Designing a minibinder against phosphohistidine phosphatase SixA

The starting design is a 73-residue helical minibinder, modelled against SixA from an unclassified gammaproteobacterium. All structures and outcomes here come from computer prediction, and none has been measured at the bench.

Target sequence, possibly one domain of the protein: MKTLYLLRHAKSSRDDPKLRDFERPLAKRGLDDAPVMAGRFIDRDSSVACIISSPANRAKTTAKIFATNIGYPVDEITSNPELYFAGTGMFLKAASLVDDYYDSAMLVGHNPAITEFANMMANVEIDNVPTCGLVEMNIPIDSWSEVSTGVATLVEFDYPKKK

Starting binder: QMNLTAADARLLAKQMARHLDEDDGPVKEEVMKMLEQGPSRAELMKIVEELMEKLGITEEMVMARLREAKAQQ

Predicted starting complex, target first:
């Protein structure tokens, strides 16, 4: 059994129109939401052994805030450039390459790939994973190299405005 | 520098527009509307180049995404 988390980056800012999309920082709401979502993660007794993030500033910053608040070493977050401007195939590839030492992994990335990949993995119909939305899935596999679509079970779908 | 067919440029422009966040909604909506208007290859290439600049991504990254999208058809 492997556990896969998908985390969409928190709300980003467009306050500086000169920045390229890759460089956009988190907005105030995003900076506020990320610690809250990490707190809910801990409150559910969740844990994650491996965090992999898109290198885009908004994704990387979200991953760092999340890691800090759950006690995950920030310097152990790995970067995967293929998760920026990715389709579902790159998310599947990233999951398949996780070291089998880890029983859980988190991929921090962008829409539409986050929403589409969650739906493909768990065979569900989530309309949209909002910014800072977290999807938890259980996958009945022994090795990450066995990961395939349609075999996951959706365990939790959480997001900042969820009540 | 990229030599794309009209079909490939259209597919790429759509995928790039879908990558934009909800906060970029007006830009995203405008691009999707332009794609519905049957733009020429030259117009499609201009859209692609403008989105590459806005997204801050390289030709290499764009071509990799295009290959992935075509493999899923």
């Amino acid at each position: 059994m492997k556990t896969l988390y998908l985390l969409r980056h928190a709300k980003s800012s467009r306050d500086d129109p000169k920045l390229r999309d890759f460089e956009r920082p988190l907005a105030k709401r995003g900076l506020d939401d990320a610690p809250v979502m990490a707190g809910r993660f801990i409150d559910r007794d969740s844990s994650v052994a491996c965090i992999i993030s898109s290198p885009a500033n908004r994704a990387k910053t979200t991953a760092k805030i999340f890691a800090t608040n759950i006690g995950y070493p920030v310097d152990e977050i790995t970067s995967n450039p293929e998760l920026y401007f990715a389709g579902t195939g790159m998310f599947l590839k990233a999951a398949s390459l996780v070291d089998d030492y880890y029983d859980s992994a988190m991929l921090v990335g962008h829409n539409p790939a986050i929403t589409e990949f969650a739906n493909m993995m768990a065979n569900v119909e989530i309309d949209n994973v909002p910014t800072c939305g977290l999807v938890e899935m259980n996958i009945p596999i022994d090795s990450w190299s066995e990961v395939s679509t349609g075999v996951a079970t959706l365990v939790e779908f959480d997001y900042p405005k969820k009540k | 520098q990229m030599n794309l067919t009209a079909a490939d440029a259209r597919l790429l422009a759509k995928q790039m527009a879908r990558h934009l966040d909800e906060d970029d909604g007006p830009v995203k909506e405008e691009v999707m509307k332009m794609l519905e208007q049957g733009p020429s290859r030259a117009e499609l290439m201009k859209i692609v180049e403008e989105l590459m600049e806005k997204l801050g991504i390289t030709e290499e990254m764009v071509m990799a995404r295009l290959r992935e999208a075509k493999a899923q058809q």

The binder's acidic loop, D21 to D24, faces the target's R8, K11, R14, R24 and R58. Helix 1 and binder I57 lie against the target loop bearing Y84 and F85, while helix 4 runs along target G87 to M90. Changes always refer to binder residues. Each design is built from and compared with the incumbent, the best design so far.

1. In helix 1, H19 rests against target Y84, F85 and H110, and in helix 4, R65 lies on target F85 and G87. What does H19W/R65L do?

Prediction: The design scores below the incumbent. It has no reliable placement on the target, so its contacts are unknown. Tryptophan may be too bulky for the site, but the two changes cannot be separated.

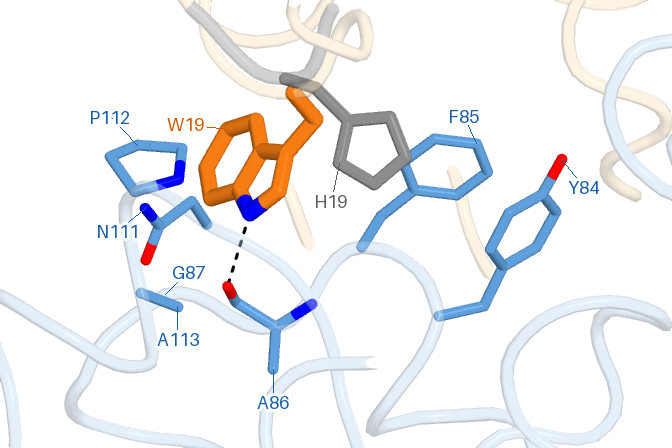
H19W near target Y84, F85 and P112, with the old side chain gray, the new one orange and target residues blue. Each close-up shows one of several predicted models, with close polar atoms joined by dashes; the description keeps to bonds found in a majority of the models.

2. L12 in helix 1 touches target F85. The binder's loop residue D21 forms salt bridges with target R8, R24 and R58 and a hydrogen bond with target H9. How does L12F/D21R fare?

Prediction: It underperforms in silico, and its binding mode is uncertain. An arginine facing three target arginines would probably be repelled, although L12F may contribute too.

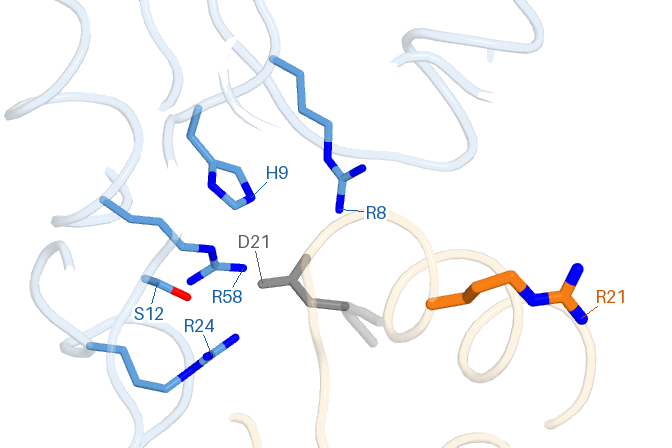
D21R, laid onto the incumbent's pose, with target R8, H9, R24 and R58.

3. V27 in helix 2 has no lasting target contact, and K54 in helix 3 makes a backbone-to-backbone hydrogen bond with the target's D21. What follows from V27A/K54R?

Prediction: The design scores about level with the incumbent, which stays. A27 also makes no lasting contact. R54 lacks the backbone bond and sits near the like charge of target R14, with little apparent net cost.

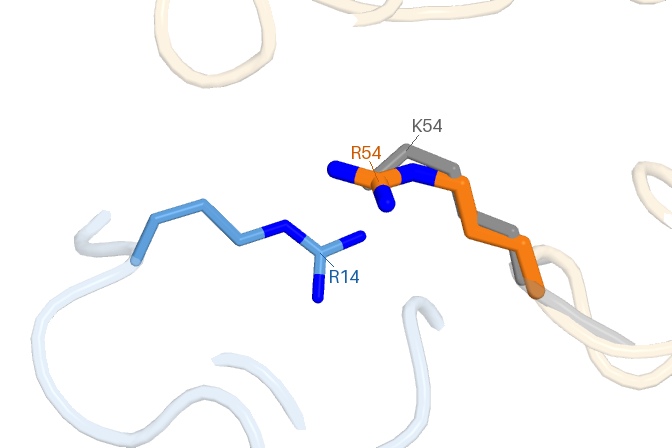
K54R beside target R14.

4. Binder D24 pairs with target R14 and R24 but also lies near the negative charge of target D21. E53 in helix 3 only grazes target R20. Does D24S/E53R matter?

Prediction: Binding is expected to stay much the same. Neither new residue holds a target contact, and binder D21 loses target R8, H9 and R58. Meanwhile, binder L20 gains a backbone hydrogen bond to target R14 and packs against target D21, and binder E22 meets target H9. These new contacts may offset the losses.

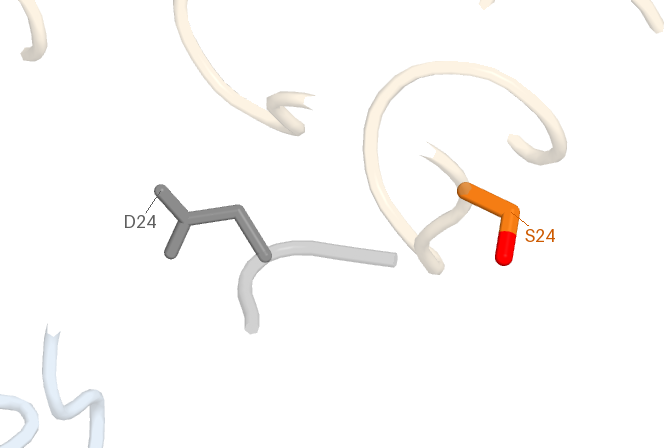
D24S, with the old binder laid onto the new pose and no target residue close enough to draw.

5. R18 in helix 1 leans on target P112 and forms a salt bridge with target E116. Q72 in helix 4 hydrogen-bonds to target T88. What is the effect of R18Y/Q72L?

Prediction: It is roughly a tie in silico, so the incumbent remains. Y18 lies against target N111 and P112, while L72 just brushes target T88 and G89. Binder D21 again loses target R8, H9 and R58, as binder H19 and L20 gain backbone hydrogen bonds to target R24 and R14. Neither original polar contact appears essential.

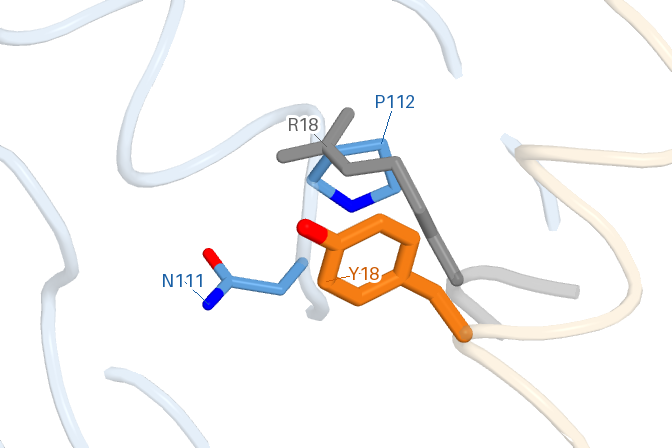
R18Y near target N111 and P112, with the old binder laid onto the new pose.

6. H19 sits against target Y84, F85 and H110, and the loop's D23 pairs with target K11. E68 in helix 4 hydrogen-bonds to the backbone of target G87, G89 and M90. What about H19Y/D23W/E68F?

Prediction: This is a large predicted loss, with no dependable pose. Two carboxylates give way to rings that can replace neither a salt bridge nor the backbone bonds, a plausible cause. The tyrosine's share is unknown.

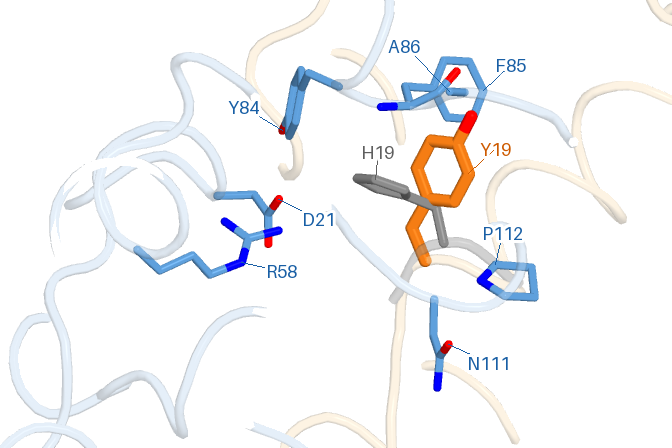
H19Y, laid onto the incumbent's pose, with target Y84, F85 and P112.

7. Binder D21 engages target R8, H9, R24 and R58, while E68 holds the target backbone at G87, G89 and M90. How does D21P/E68I compare?

Prediction: It scores far below the incumbent and cannot be placed with confidence. Both polar groups are gone, and proline also restricts the loop's backbone. Either change could be responsible.

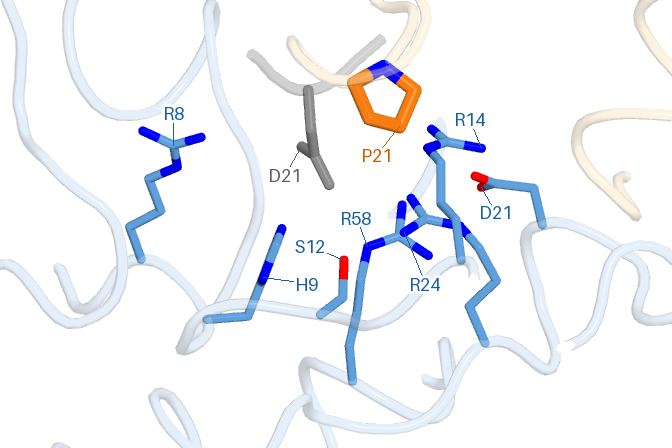
D21P among target R8, H9, R24 and R58.

8. L12 contacts target F85, and E68 bonds to the target's glycine-rich loop. With binder D21 left in place, what does L12W/E68I do?

Prediction: The pair is predicted to impair binding severely, and the pose is again unresolved. Isoleucine cannot accept hydrogen bonds from backbone amides, which makes E68I a suspect, though the large tryptophan may also interfere.

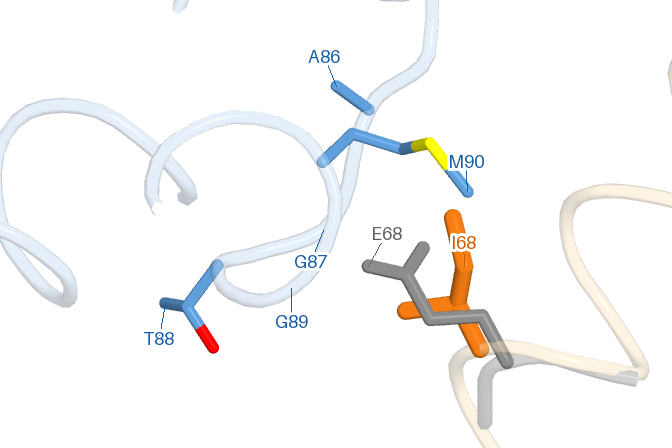
E68I, laid onto the incumbent's pose, beside target A86 to M90.

9. R18 touches target P112 and E116, binder D21 faces the arginine cluster, and the loop residue I57 packs against target Y84 and F85. Where does R18K/D21R/I57E land?

Prediction: It lands far below the incumbent in silico, without a trustworthy pose. R18K keeps its charge, so the likelier causes are the positive charge facing the target's arginines and the carboxylate placed against its aromatic rings.

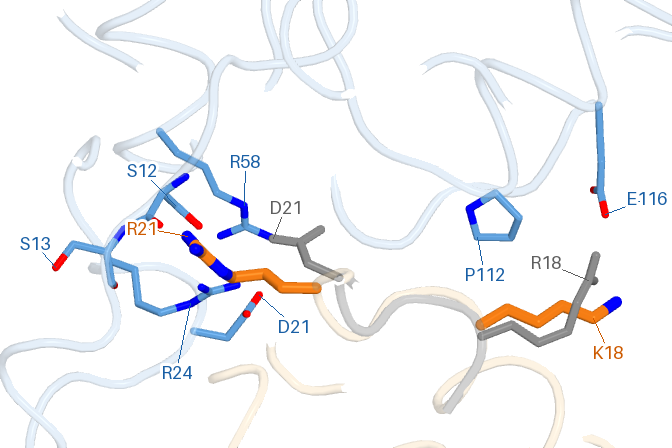
D21R and R18K, laid onto the incumbent's pose, with target R24, R58, P112 and E116.

10. I57 covers target Y84 and F85, and E68 bonds to the backbone of target G87, G89 and M90. Does I57V/E68L help or hurt?

Prediction: It is expected to hurt, and no clear binding mode emerges. Valine offers the rings less surface and leucine has no hydrogen-bond acceptor, so both contacts may suffer.

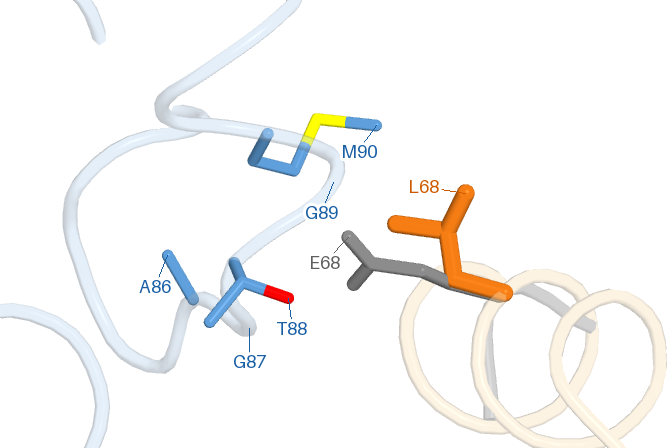
E68L beside target A86 to M90.

11. D23 forms a salt bridge with target K11, and E68 reaches from helix 4 to the target's G87 to M90 loop. What comes of D23S/E68P?

Prediction: The result is a predicted loss, with the binder's position in doubt. Serine drops a charge, while proline removes the carboxylate and may distort the helix.

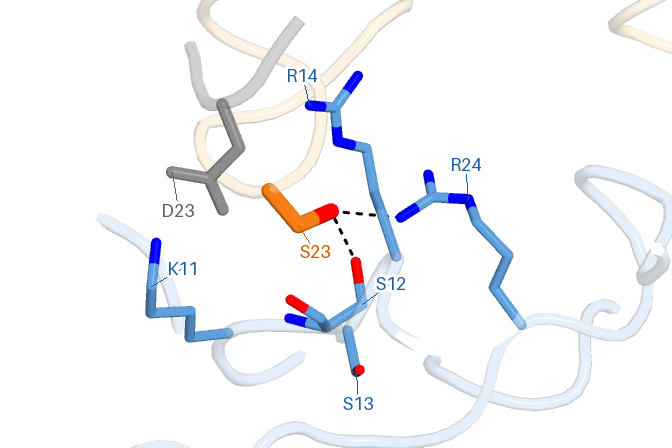
D23S near target K11, S12, R14 and R24.

12. H19 contacts target Y84, F85 and H110, and K54 shares a backbone hydrogen bond with target D21. How does H19F/K54F perform?

Prediction: It strongly outperforms the incumbent in silico and takes its place. F19 keeps the same three neighbours, and F54 lies against target R14. Phenylalanine probably suits the aromatic site better than the more polar histidine, without tryptophan's bulk or tyrosine's hydroxyl. At 54, a ring can pack on arginine where lysine brought a like charge. The credit cannot be divided between them.

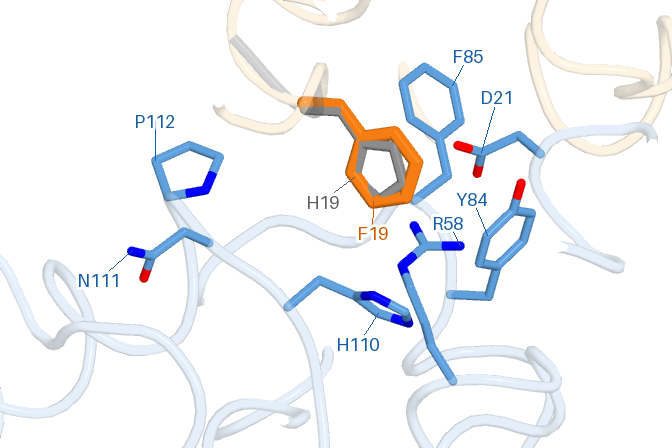
H19F among target Y84, F85, H110 and P112.

13. In the new incumbent, D23 pairs with target K11 and R24 and hydrogen-bonds to target S12, while I57 still meets target Y84 and F85. What does D23E/I57L bring?

Prediction: It brings a predicted gain, and both changes are carried forward. E23 keeps the S12 bond and R24 bridge and adds packing against target S12 and R14, though the K11 bridge and binder D24's bridge to target R24 drop out. L57 touches the same two rings. Longer reach at 23 or a better shape at 57 could explain the gain.

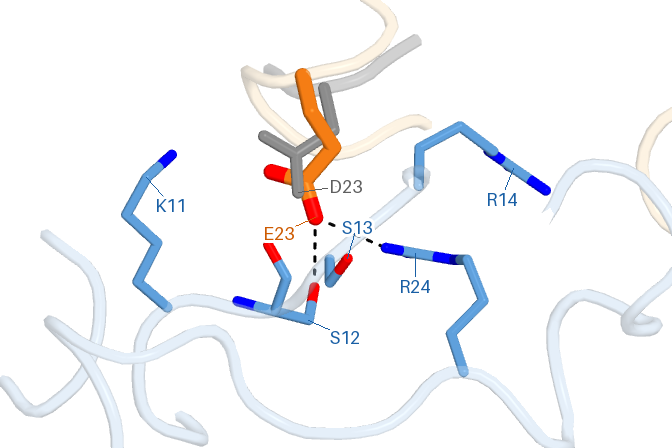
D23E near target K11, S12, R14 and R24.

14. L57 rests on target Y84 and F85, and R65 on target F85 and A86. What happens with L57A/R65A?

Prediction: The design scores well below the incumbent, by a wide margin. A57 has no lasting target contact, and A65 retains only F85. New contacts elsewhere, including binder V62 on target F85, apparently cannot replace the lost cover over the aromatic loop.

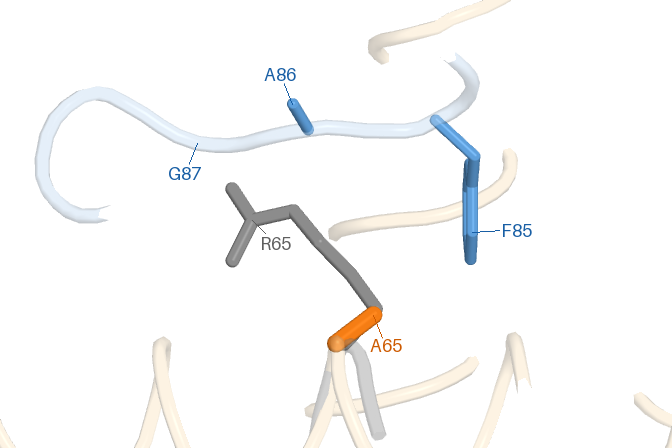
R65A beside target F85, A86 and G87.

15. R18 contacts target P112 and E116. E23 bonds to target S12, lies along target R14 and pairs with target R24. How does R18D/E23L fare?

Prediction: It is expected to hurt binding badly. D18 keeps P112 but loses the salt bridge, and L23 touches only target S13. Binder D21 also lets go of target R8, H9 and R58. Leucine seems poorly matched to this polar, positive patch, though this design alone cannot assign the blame.

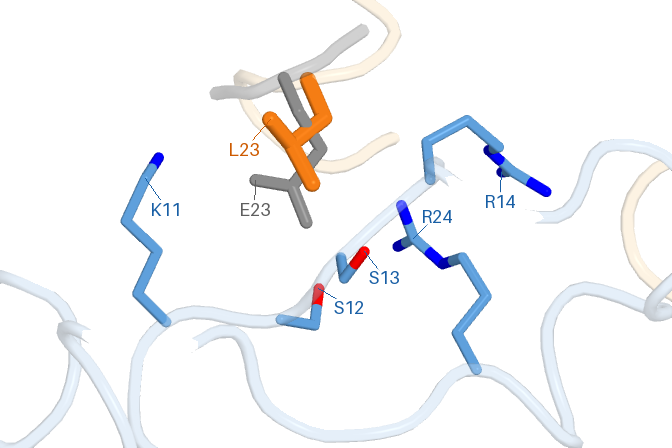
E23L near target S12, S13, R14 and R24.

16. F19 sits against target Y84, F85 and H110, and E68 bonds to the backbone of target G87, G89 and M90. What is the effect of F19Y/E68P?

Prediction: The pair underperforms heavily in silico. Y19 trades target Y84 for P112, and P68 holds no target contact. Binder L57 loses target Y84, and binder Q72 loses target T88. The missing backbone bonds and a possibly disturbed helix are likely causes, and the added hydroxyl may contribute.

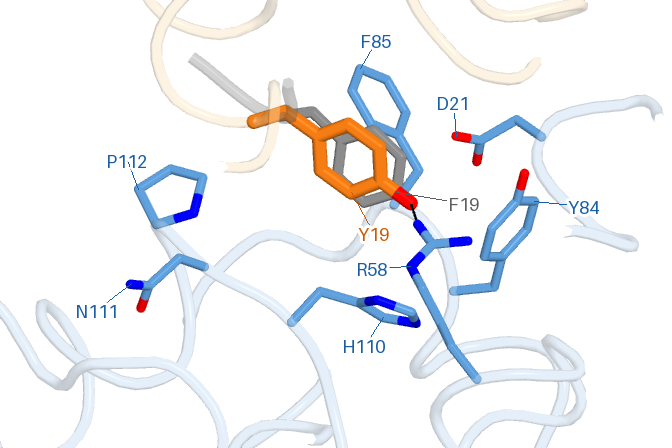
F19Y among target Y84, F85, H110 and P112.

17. Q15 in helix 1 skims target F85, R18 contacts target P112 and E116, and A64 in helix 4 has no lasting partner. What does Q15K/R18D/A64R do?

Prediction: It is predicted to improve binding and becomes the incumbent. R64 reaches the backbone of target Y84 with a hydrogen bond, while binder V62 and R65 gain packing on target F85 and G87. K15 still only skims F85, and D18 touches P112 without a salt bridge. The new bond may explain the gain, but no change is isolated. R18D is evidently tolerated here, which points to E23L as the likelier problem in design 15.

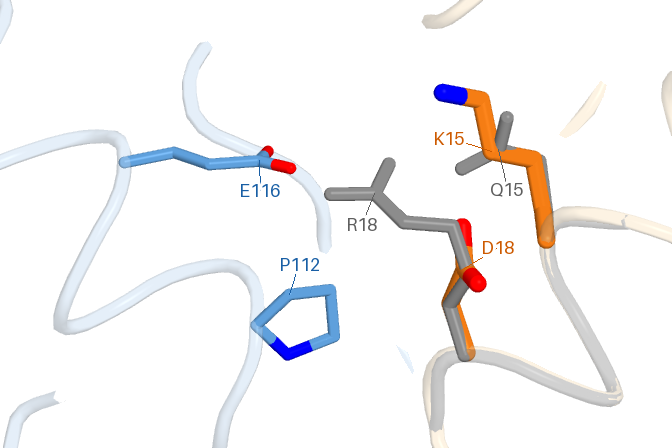
R18D and Q15K with target P112 and E116.

18. L55 in helix 3 packs against target D21, R64 bonds to the backbone of target Y84, and E68 to that of target G87, G89 and M90. How does L55P/R64W/E68D compare?

Prediction: It is a large predicted loss. P55 makes only glancing contact with target D21 and Y84, and W64 lies on target M90 without the Y84 bond. The shorter D68 bonds to the backbone of target T88 and G89 instead. Binder D21 loses target R8, H9 and R24. Proline in a helix and reduced reach at 68 may both shift the fit.

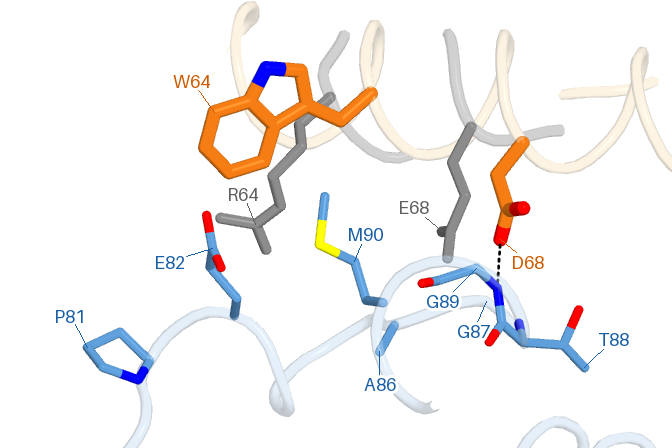
E68D and R64W near target P81, E82 and A86 to M90.

The best design overall is design 17, which carries Q15K/R18D/H19F/D23E/K54F/I57L/A64R. It scores far above the start, and its interface is predicted with confidence.

Final binder: QMNLTAADARLLAKKMADFLDEEDGPVKEEVMKMLEQGPSRAELMKIVEELMEFLGLTEEMVMRRLREAKAQQ

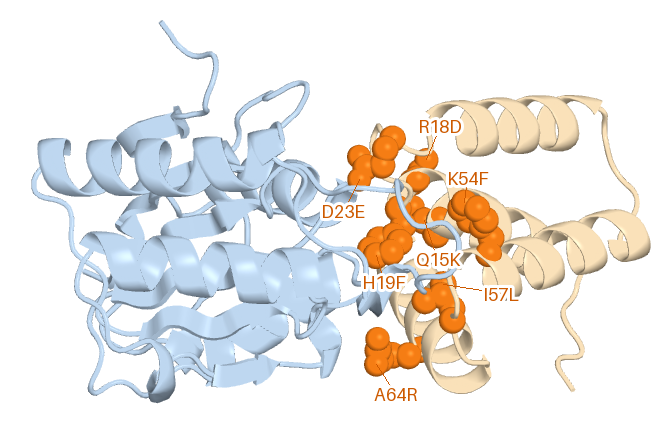
The final complex, with the target pale blue, the binder pale orange and side chains that differ from the start as orange spheres.

What does this target want from a binder? Around target Y84 and F85, the predictions favor close nonpolar packing: phenylalanine at binder position 19 and leucine at 57, supported by M16, M61, V62 and the long side chain of R65. They also favor phenylalanine at 54 against target R14 and arginine at 64 reaching the Y84 backbone, although each arrived with other changes.

Facing the target's positive patch, the predictions favor an acidic loop. Binder D21 meets target R8, R24 and R58, and binder E23 meets target S12, R24 and, in the final model, K11. Some of D21's bridges can be lost when other contacts form, but every design replacing that residue scores lower. Positions 18 and 24 appear more forgiving.

At the target's G87 to M90 loop, the predictions favor glutamate at 68, with the reach to accept several backbone hydrogen bonds. Every design replacing it scores lower, even with aspartate, though it is never changed alone.

The features to avoid, all inferred from combined changes, are arginine or proline at 21, an uncharged residue at 23, tryptophan or tyrosine at 19, a small or charged residue at 57, and proline in the contacting helices.